The target was a PqqD family protein from an uncultured Desulfovibrio species.

Target sequence: MPGYVLNGEKMLCDVIDGIALVIDTQISTYYGLNAWGTAVLECLLRGAATEDVCDRLTAIPDAPANMADRLDAFVERLLAFEILVEGGATAADVTLDPELGRREGFRLMVDCYSDVTASPLPAPAAAVSA

Starting minibinder sequence: SSSFFLKIFIILQVFMENVLEGEFKDGKRWEITMSKGESVIIERKSDTTYEITFKDGTTDEFIVTKLKDGRYEFRFIKSNRIFVLFSLNR

Predicted structure:
């Protein structure tokens, strides 16, 4: 299985308190991940082979029976959003906290927020104050 | 929830890029909108203090501090959360 890297020509990734925000530098589009998805993304970005990530995830005793399918779908979504591209070396260990997975229901989520804009507003009408 | 956290994260990123570092820096009031129908209004209360009003009418306040390494710290008063973001130059 190929490794993956961030699409650095298009995307920047910022992680705060274990939550990733991926920012499209070319358009007003942002991608938010949940904590479990962030942890898995970070493993992939360190160069872990997808097969090794899958082996680790499916080895968690209370992981859902479809955990491998969830990983496949998650990677396919990241590729479809152009967040990931094929490439990179696959020589990293896989470290994942099973308790984090449990807290997130083992859901690997990435959501797209498009057409995000900031617009100036006129000053409000004078408030009735004193 | 992580959905609300992500929305605040995006709002602050956009506010930093377009207001604090961008063309709207001299204004006093802004609307930030997102594709999922979410919008907020941010109003400057002082040089460093802003009020954010959510679509349901609830409010919070946040204090902005630019750190020496170029990051921005956003400290929310009512929710007592802190976000530290890098400004993107794009």
């Amino acid at each position: 299985m190929p490794g993956y890297v961030l699409n650095g020509e298009k995307m920047l990734c910022d992680v705060i308190d274990g939550i990733a925000l991926v920012i499209d530098t070319q358009i007003s589009t942002y991608y938010g991940l949940n904590a479990w998805g962030t942890a898995v993304l970070e493993c992939l970005l360190r160069g872990a082979a997808t097969e090794d990530v899958c082996d680790r995830l499916t080895a968690i005793p209370d992981a859902p029976a479809n955990m491998a399918d969830r990983l496949d779908a998650f990677v396919e979504r990241l590729l479809a959003f152009e967040i990931l591209v094929e490439g990179g070396a696959t020589a990293a260990d896989v470290t994942l906290d099973p308790e984090l997975g449990r807290r997130e229901g083992f859901r690997l989520m990435v959501d797209c927020y498009s057409d995000v804009t900031a617009s100036p507003l006129p000053a409000p009408a004078a408030a009735v104050s004193a | 929830s992580s959905s609300f956290f992500l929305k605040i994260f995006i709002i602050l990123q956009v506010f930093m890029e377009n207001v604090l570092e961008g063309e709207f820096k001299d204004g006093k009031r802004w609307e930030i909108t997102m594709s999922k129908g979410e919008s907020v209004i941010i109003e400057r209360k002082s040089d460093t203090t802003y009020e954010i009003t959510f679509k349901d009418g609830t409010t919070d306040e946040f204090i902005v501090t630019k750190l020496k390494d170029g990051r921005y710290e956003f400290r929310f008063i009512k929710s007592n959360r802190i976000f530290v973001l890098f400004s993107l130059n794009r």

Every structure and every verdict on binding came from computation, not measurement.

The first trial made the substitution S3F in the binder's first helix, where Ser3 only grazed target Tyr113. Compared with the starting design, the variant was predicted to bind far worse and was discarded. Phe3 lay against target Met109, while binder Ser35 lost its backbone hydrogen bond to target Ser114 and binder Leu85 left target Ile16. Accommodating the ring near Met109 may have shifted the binder.

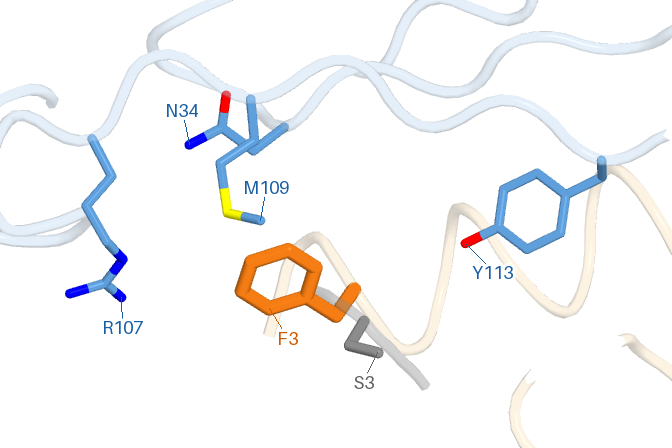
S3F with target Asn34, Arg107, Met109 and Tyr113, showing the old side chain in gray, the new one in orange and target residues in blue. Here and below, any dashes link polar atoms that lie close in one sampled model; the text counts only contacts that most of the models share.

Trial 2 changed the binder by T33N. Thr33, in the first strand, paired its backbone with target Thr117 and made a further hydrogen bond to it. The predicted result was little net effect on binding, and threonine stayed. Asn33 kept only the backbone pairing, suggesting that the extra bond was dispensable. The backbone bond from binder Ser35 to target Ser114 also vanished without evident cost.

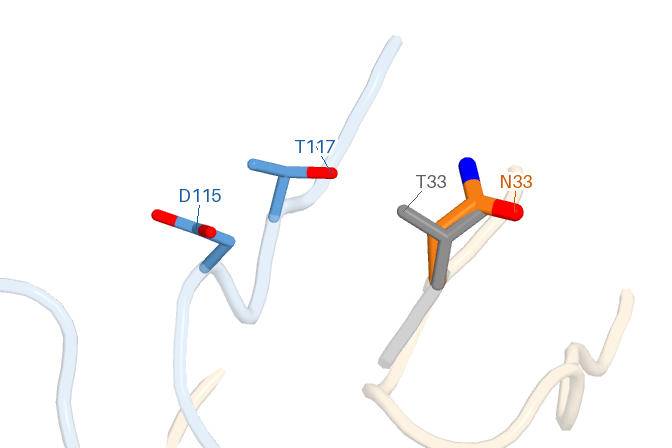
T33N with target Asp115 and Thr117.

Trial 3 introduced F9Y in the helix, where Phe9 rested against target Asp14, Ile16 and Leu21. F9Y was a predicted loss for binding and was not kept. Tyr9 hydrogen-bonded to Asp14 and retained the other contacts, but binder Leu85 parted from Ile16. A hydroxyl must shed water to enter an interface, and the new bond perhaps failed to repay that cost.

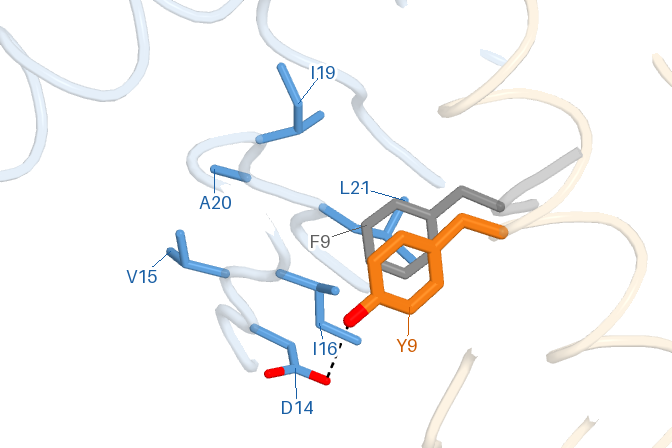
F9Y among target Asp14, Ile16, Ile19 and Leu21.

Trial 4 assessed E17Y, replacing a helix glutamate that hydrogen-bonded to target Tyr30. The computed verdict was a loss, so glutamate remained. Tyr17 found no lasting partner, and binder Leu88 lost touch with target Leu12. A flexible carboxylate probably reached Tyr30 in a way that a rigid ring could not.

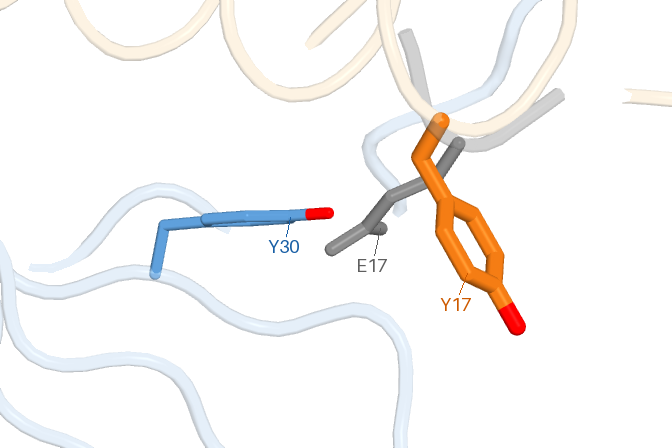
E17Y beside target Tyr30.

Trial 5 combined I32Y and T33F in the first strand, where Ile32 touched target Ala118 and Thr33 bonded to target Thr117. Grafting them onto the best design so far greatly loosened its predicted grip, and both were dropped. Tyr32 still met Ala118 and Phe33 kept the backbone bond, but binder Phe5 lost target Ile16 and Ile19, and binder Phe9 lost target Asp14. The adjacent rings may have displaced the helix, though neither could be blamed alone.

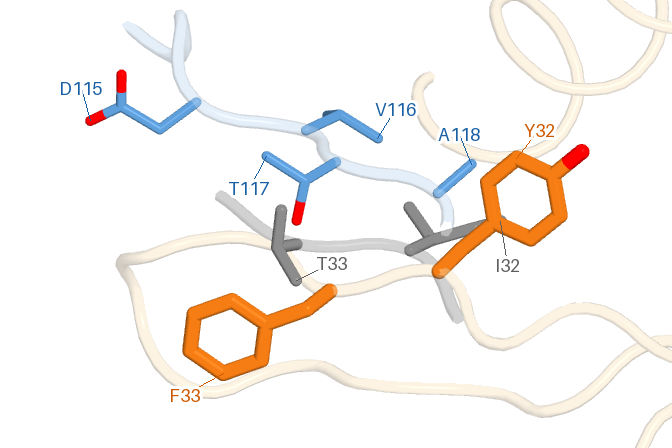
I32Y and T33F along target Asp115, Val116, Thr117 and Ala118.

Trial 6 placed F24Y in a binder loop, where Phe24 lay against target Ala118 and Pro120. Set against the best design so far, its modelled binding was judged far worse, and it was set aside. Tyr24 held Pro120 but not Ala118. Binder Thr33 and Ser35 lost hydrogen bonds and binder Phe5 left target Ile16, although binder Val14 reached Ala118. In this sequence, the hydroxyl seemed to be accommodated only by unsettling other parts of the interface.

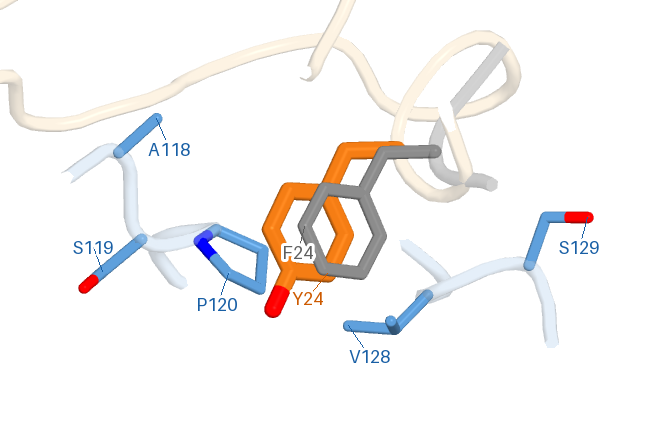
F24Y with target Ala118, Ser119, Pro120, Val128 and Ser129.

Trial 7 altered the binder by I32L, at the strand position touching target Ala118. What followed was a large impairment of predicted binding, and isoleucine stayed. Leu32 still touched Ala118, so the contacts did not explain the result. One possibility was that isoleucine, branched at its beta carbon, supported the strand better.

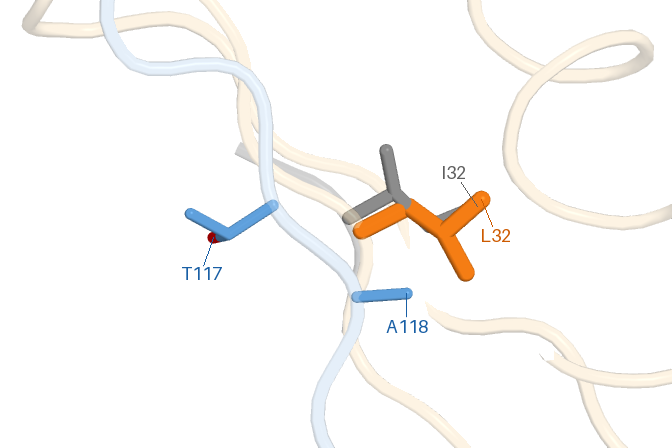
I32L beside target Thr117 and Ala118.

Trial 8 paired F24N with E31D. Loop residue Phe24 contacted target Ala118 and Pro120, while strand residue Glu31 paired with the backbone of target Ser119 and touched Leu121. The pair was a loss for predicted binding and was not adopted. Asn24 stayed against Pro120 and hydrogen-bonded to the Ala118 backbone, and Asp31 preserved the glutamate's contacts. Either the missing ring or aspartate's poor strand-forming tendency could have contributed.

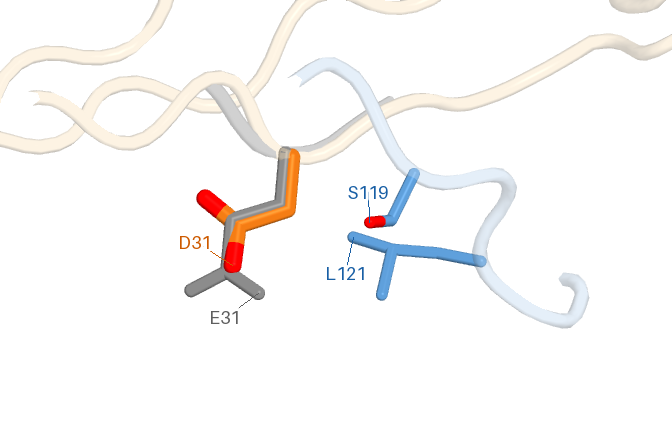
E31D with target Ser119 and Leu121.

Trial 9 evaluated I32V with I41L. Ile32 met target Ala118, and Ile41, in the second strand, met target Leu121. The predicted verdict was a loss, and both isoleucines remained. Val32 kept its partner, but Leu41 scarcely reached Leu121, and fresh contacts from binder Val14 and Met34 did not compensate. The fit probably depended on side-chain shape at one or both sites.

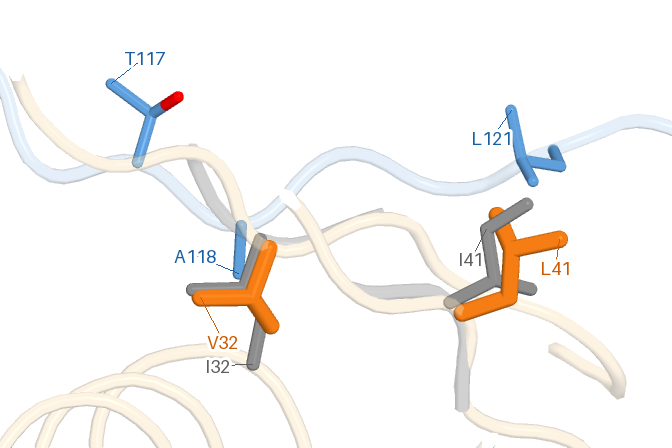
I32V and I41L with target Thr117, Ala118 and Leu121.

Trial 10 made L85Q in the sixth strand, where Leu85 leaned on target Ile16. Adding it to the best design so far weakened the modelled hold on the target, so it was dropped. Gln85 had no stable target contact, and binder Phe9 lost target Asp14, despite some new contacts elsewhere. A polar amide was probably a poor companion for the hydrocarbon side chain of Ile16.

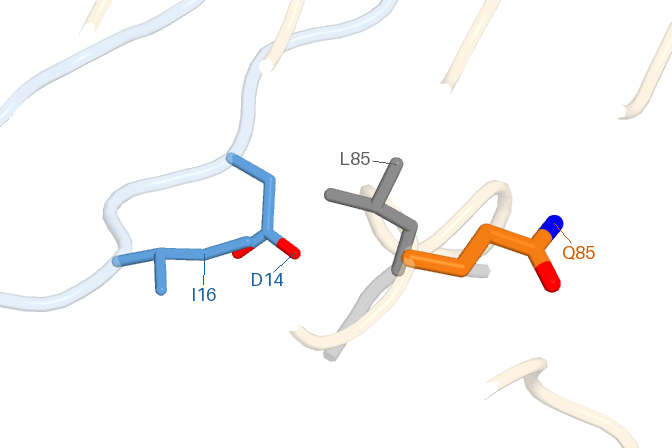
L85Q with target Asp14 and Ile16.

Trial 11 joined S3Y to T33H. Ser3 brushed target Tyr113, and Thr33 hydrogen-bonded to target Thr117. The variant's computed binding was judged about equivalent to that of the best design so far, which was retained. Tyr3 settled against Tyr113, and His33 kept the backbone pairing. Unless the substitutions offset each other, position 3 could tolerate a ring. The binder's Ser35 and Leu85 contacts lost with S3F disappeared here too, so those losses alone were unlikely to explain that earlier result.

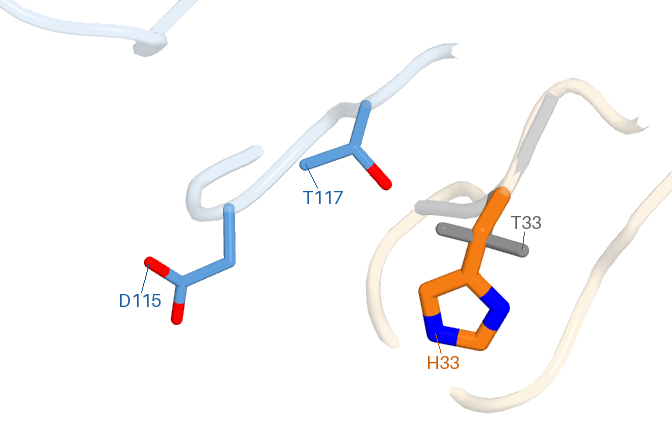
T33H with target Asp115 and Thr117.

Trial 12 changed the binder's terminal residue by R90E. Arg90 had no persistent contact with the target. The predicted consequence was impaired binding, and arginine stayed. Glu90 was likewise unpartnered, and a new contact between binder Met34 and target Tyr113 offered no explanation. Because the target was acidic overall, reversing a positive charge may have added long-range repulsion.

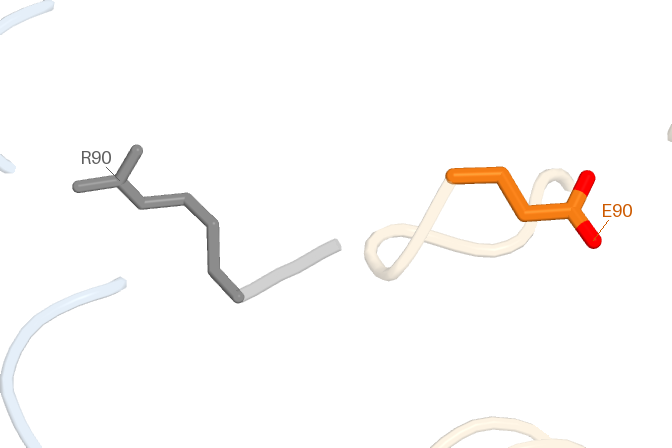
R90E, with the old binder laid onto the new pose and no target residue near enough to draw.

Trial 13 combined I10L and S35K. Helix residue Ile10 sat among target Leu21, Tyr30, Tyr113 and Val116, while strand residue Ser35 hydrogen-bonded to the backbone of target Ser114. The pair was a predicted gain for binding, and the variant became the best design so far. Leu10 kept the same neighbors, and Lys35 gave up Ser114 to lie against Tyr113. Binder Phe5 and Glu17 gained packing against target Asp17 and Tyr30, respectively, while binder Thr33 lost its extra hydrogen bond and binder Met34 left Val116. Leucine may have fitted the hydrophobic patch better, and lysine's long, positively charged side chain may have suited an aromatic ring on an acidic target. Their contributions could not be separated.

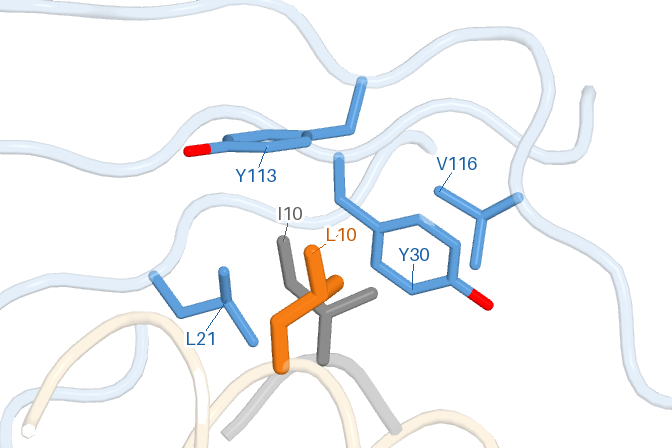
I10L among target Leu21, Tyr30, Tyr113 and Val116.

Trial 14 tested F5Y and R29A on this new background. Helix residue Phe5 covered target Ile16, Asp17 and Ile19, and strand residue Arg29 lay against target Leu121 while pairing with its backbone. The computed verdict was a large loss, and neither was kept. Tyr5 made no lasting contact, Ala29 retained only the backbone bond, and binder Leu88 left target Leu12 and Ile23. Reduced packing at either substituted site could have been responsible.

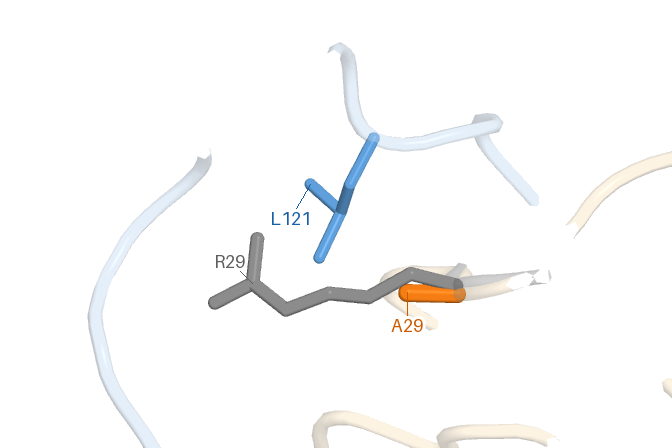
R29A beside target Leu121, with the old binder laid onto the new pose.

Trial 15 returned to F24Y, with Phe24 still against target Ala118 and Pro120. Grafting it onto the best design so far improved the predicted grip, and it was carried forward with I10L and S35K. This time Tyr24 held both partners, and nothing was lost elsewhere. No new contact explained the gain, but the two earlier substitutions may have adjusted the pose enough to admit the hydroxyl. The contrast with trial 6 showed how strongly a prediction could depend on the surrounding sequence.

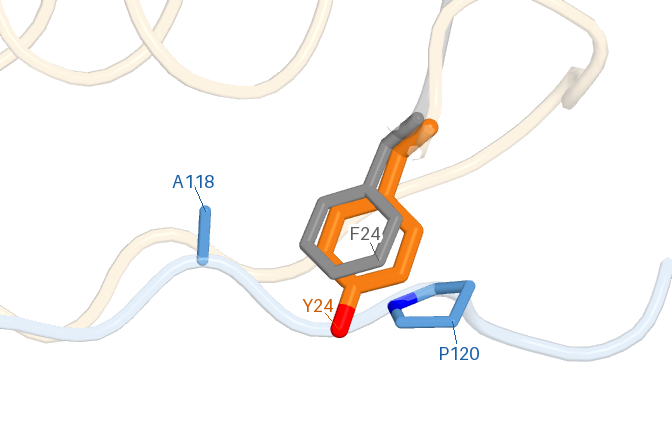
F24Y with target Ala118 and Pro120.

Trial 16 combined S2V and W30M. Ser2, at the start of the helix, hydrogen-bonded to target Glu104, and strand residue Trp30 lay over target Ser119 and Pro120. Against the best design so far, predicted binding was judged far worse, and the variant was rejected. It could not be placed reliably on the target, so its contacts were unknown. Valine lacked the serine hydroxyl and methionine lacked the broad indole face, and either absence might have mattered.

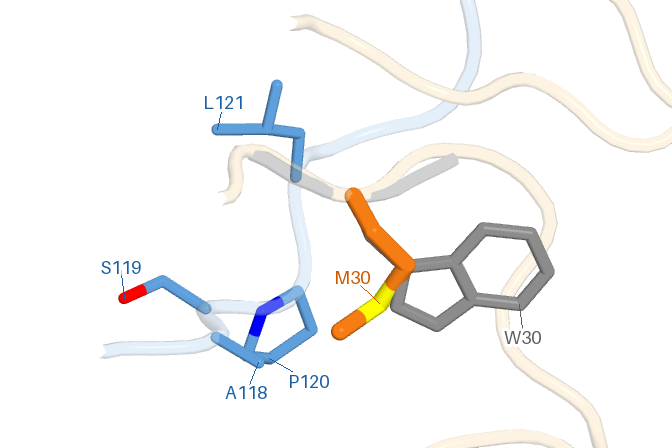
W30M with target Ala118, Ser119, Pro120 and Leu121, the variant laid onto the earlier design's pose.

Trial 17 modified the binder by F9N and L85M. Phe9 touched target Asp14, Ile16, Ile19 and Leu21, and Leu85 also touched Ile16. A severe impairment of computed binding followed, and both were discarded. Met85 maintained its contact, but Asn9 only skimmed Ile16 and Leu21, and binder Gln13 lost target Tyr30. Removing the ring from this hydrophobic patch was a plausible cause, although F9N was not tested alone.

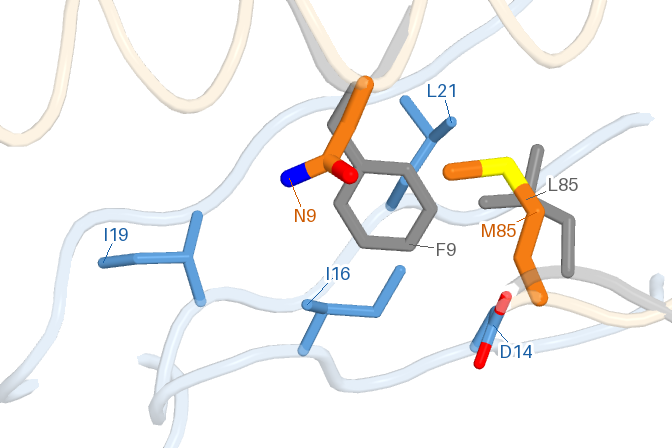
F9N and L85M with target Asp14, Ile16, Ile19 and Leu21.

Trial 18 made S2T and N18V in the helix, where Ser2 bonded to target Glu104 and Asn18 touched target Ala118. Together they were a predicted loss for binding and were not retained. Thr2 exchanged the hydrogen bond for contacts with target Ile19 and Asn34, while Val18 stayed on Ala118. The missing bond may have mattered, as may the reluctance of beta-branched residues to form helices.

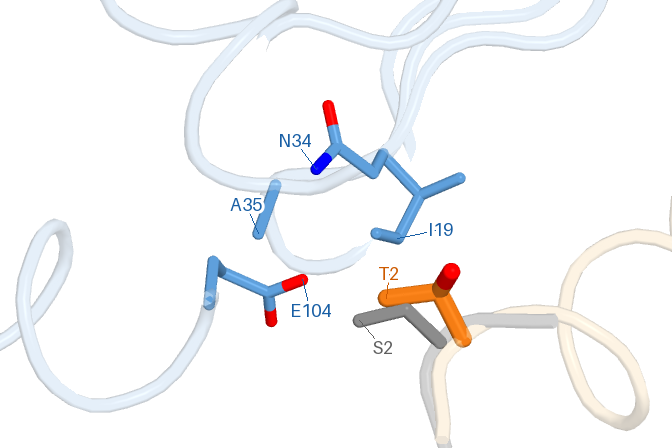
S2T with target Ile19, Asn34, Ala35 and Glu104.

Trial 19 assessed L85N, again replacing the leucine against target Ile16. The modelled verdict was a large loss, and leucine stayed. Asn85 found no steady partner, binder Phe5 lost target Ile16 and Asp17, and binder Phe9 lost target Asp14, although binder Phe86 reached target Leu21 and Ile23. As with glutamine, a polar side chain here appeared to disturb the cluster around Ile16.

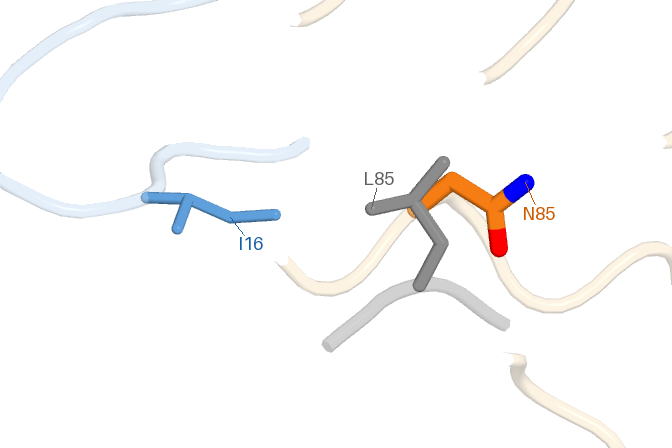
L85N beside target Ile16.

The best design overall came from trial 15. It carried I10L, F24Y and S35K, had a confidently modelled interface, and was predicted to bind far better than the starting design.

Final sequence: SSSFFLKIFLILQVFMENVLEGEYKDGKRWEITMKKGESVIIERKSDTTYEITFKDGTTDEFIVTKLKDGRYEFRFIKSNRIFVLFSLNR

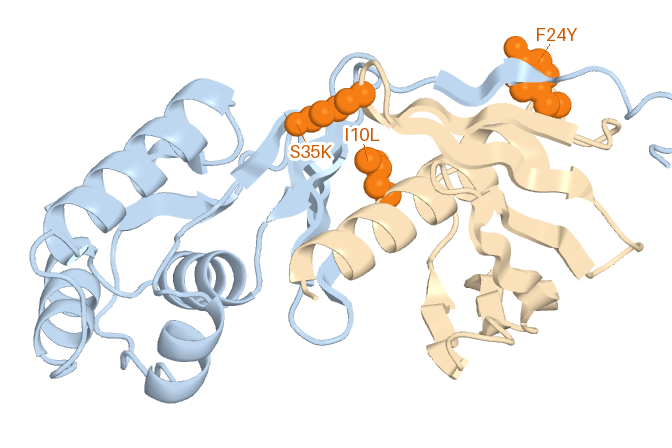
The whole final complex, with the target pale blue, the binder pale orange and the side chains changed by I10L, F24Y and S35K as orange spheres.

The predictions favored a binder that laid a largely hydrophobic helix face against the target. Binder Phe5 and Phe9 covered target Ile16 and Ile19, supported by nonpolar Leu85 from the binder's sheet, while binder Leu10 met target Leu21, Tyr30 and Tyr113. Among the binder's polar residues, Glu17 was preferred to tyrosine as a hydrogen-bond partner for target Tyr30, and Ser2 offered a small hydroxyl-bearing side chain to target Glu104.

They also favored backbone pairing of binder residues 29, 31 and 33 with target Leu121, Ser119 and Thr117, surrounded by well-fitted side chains. Binder position 32 did best with isoleucine, whereas position 33 accepted other polar residues. The best design had aromatic rings at 24 and 30 against target Pro120, Arg29 and Ile41 against target Leu121, and Lys35 against target Tyr113, although most of these preferences rested on paired substitutions.

The predictions disfavored polar replacements at binder positions 9 and 85, reshaping Ile32, phenylalanine at position 3 and reversing the charge of Arg90. A new hydrogen bond did not guarantee improvement, and tyrosine at position 24 was favored only once Leu10 and Lys35 were present.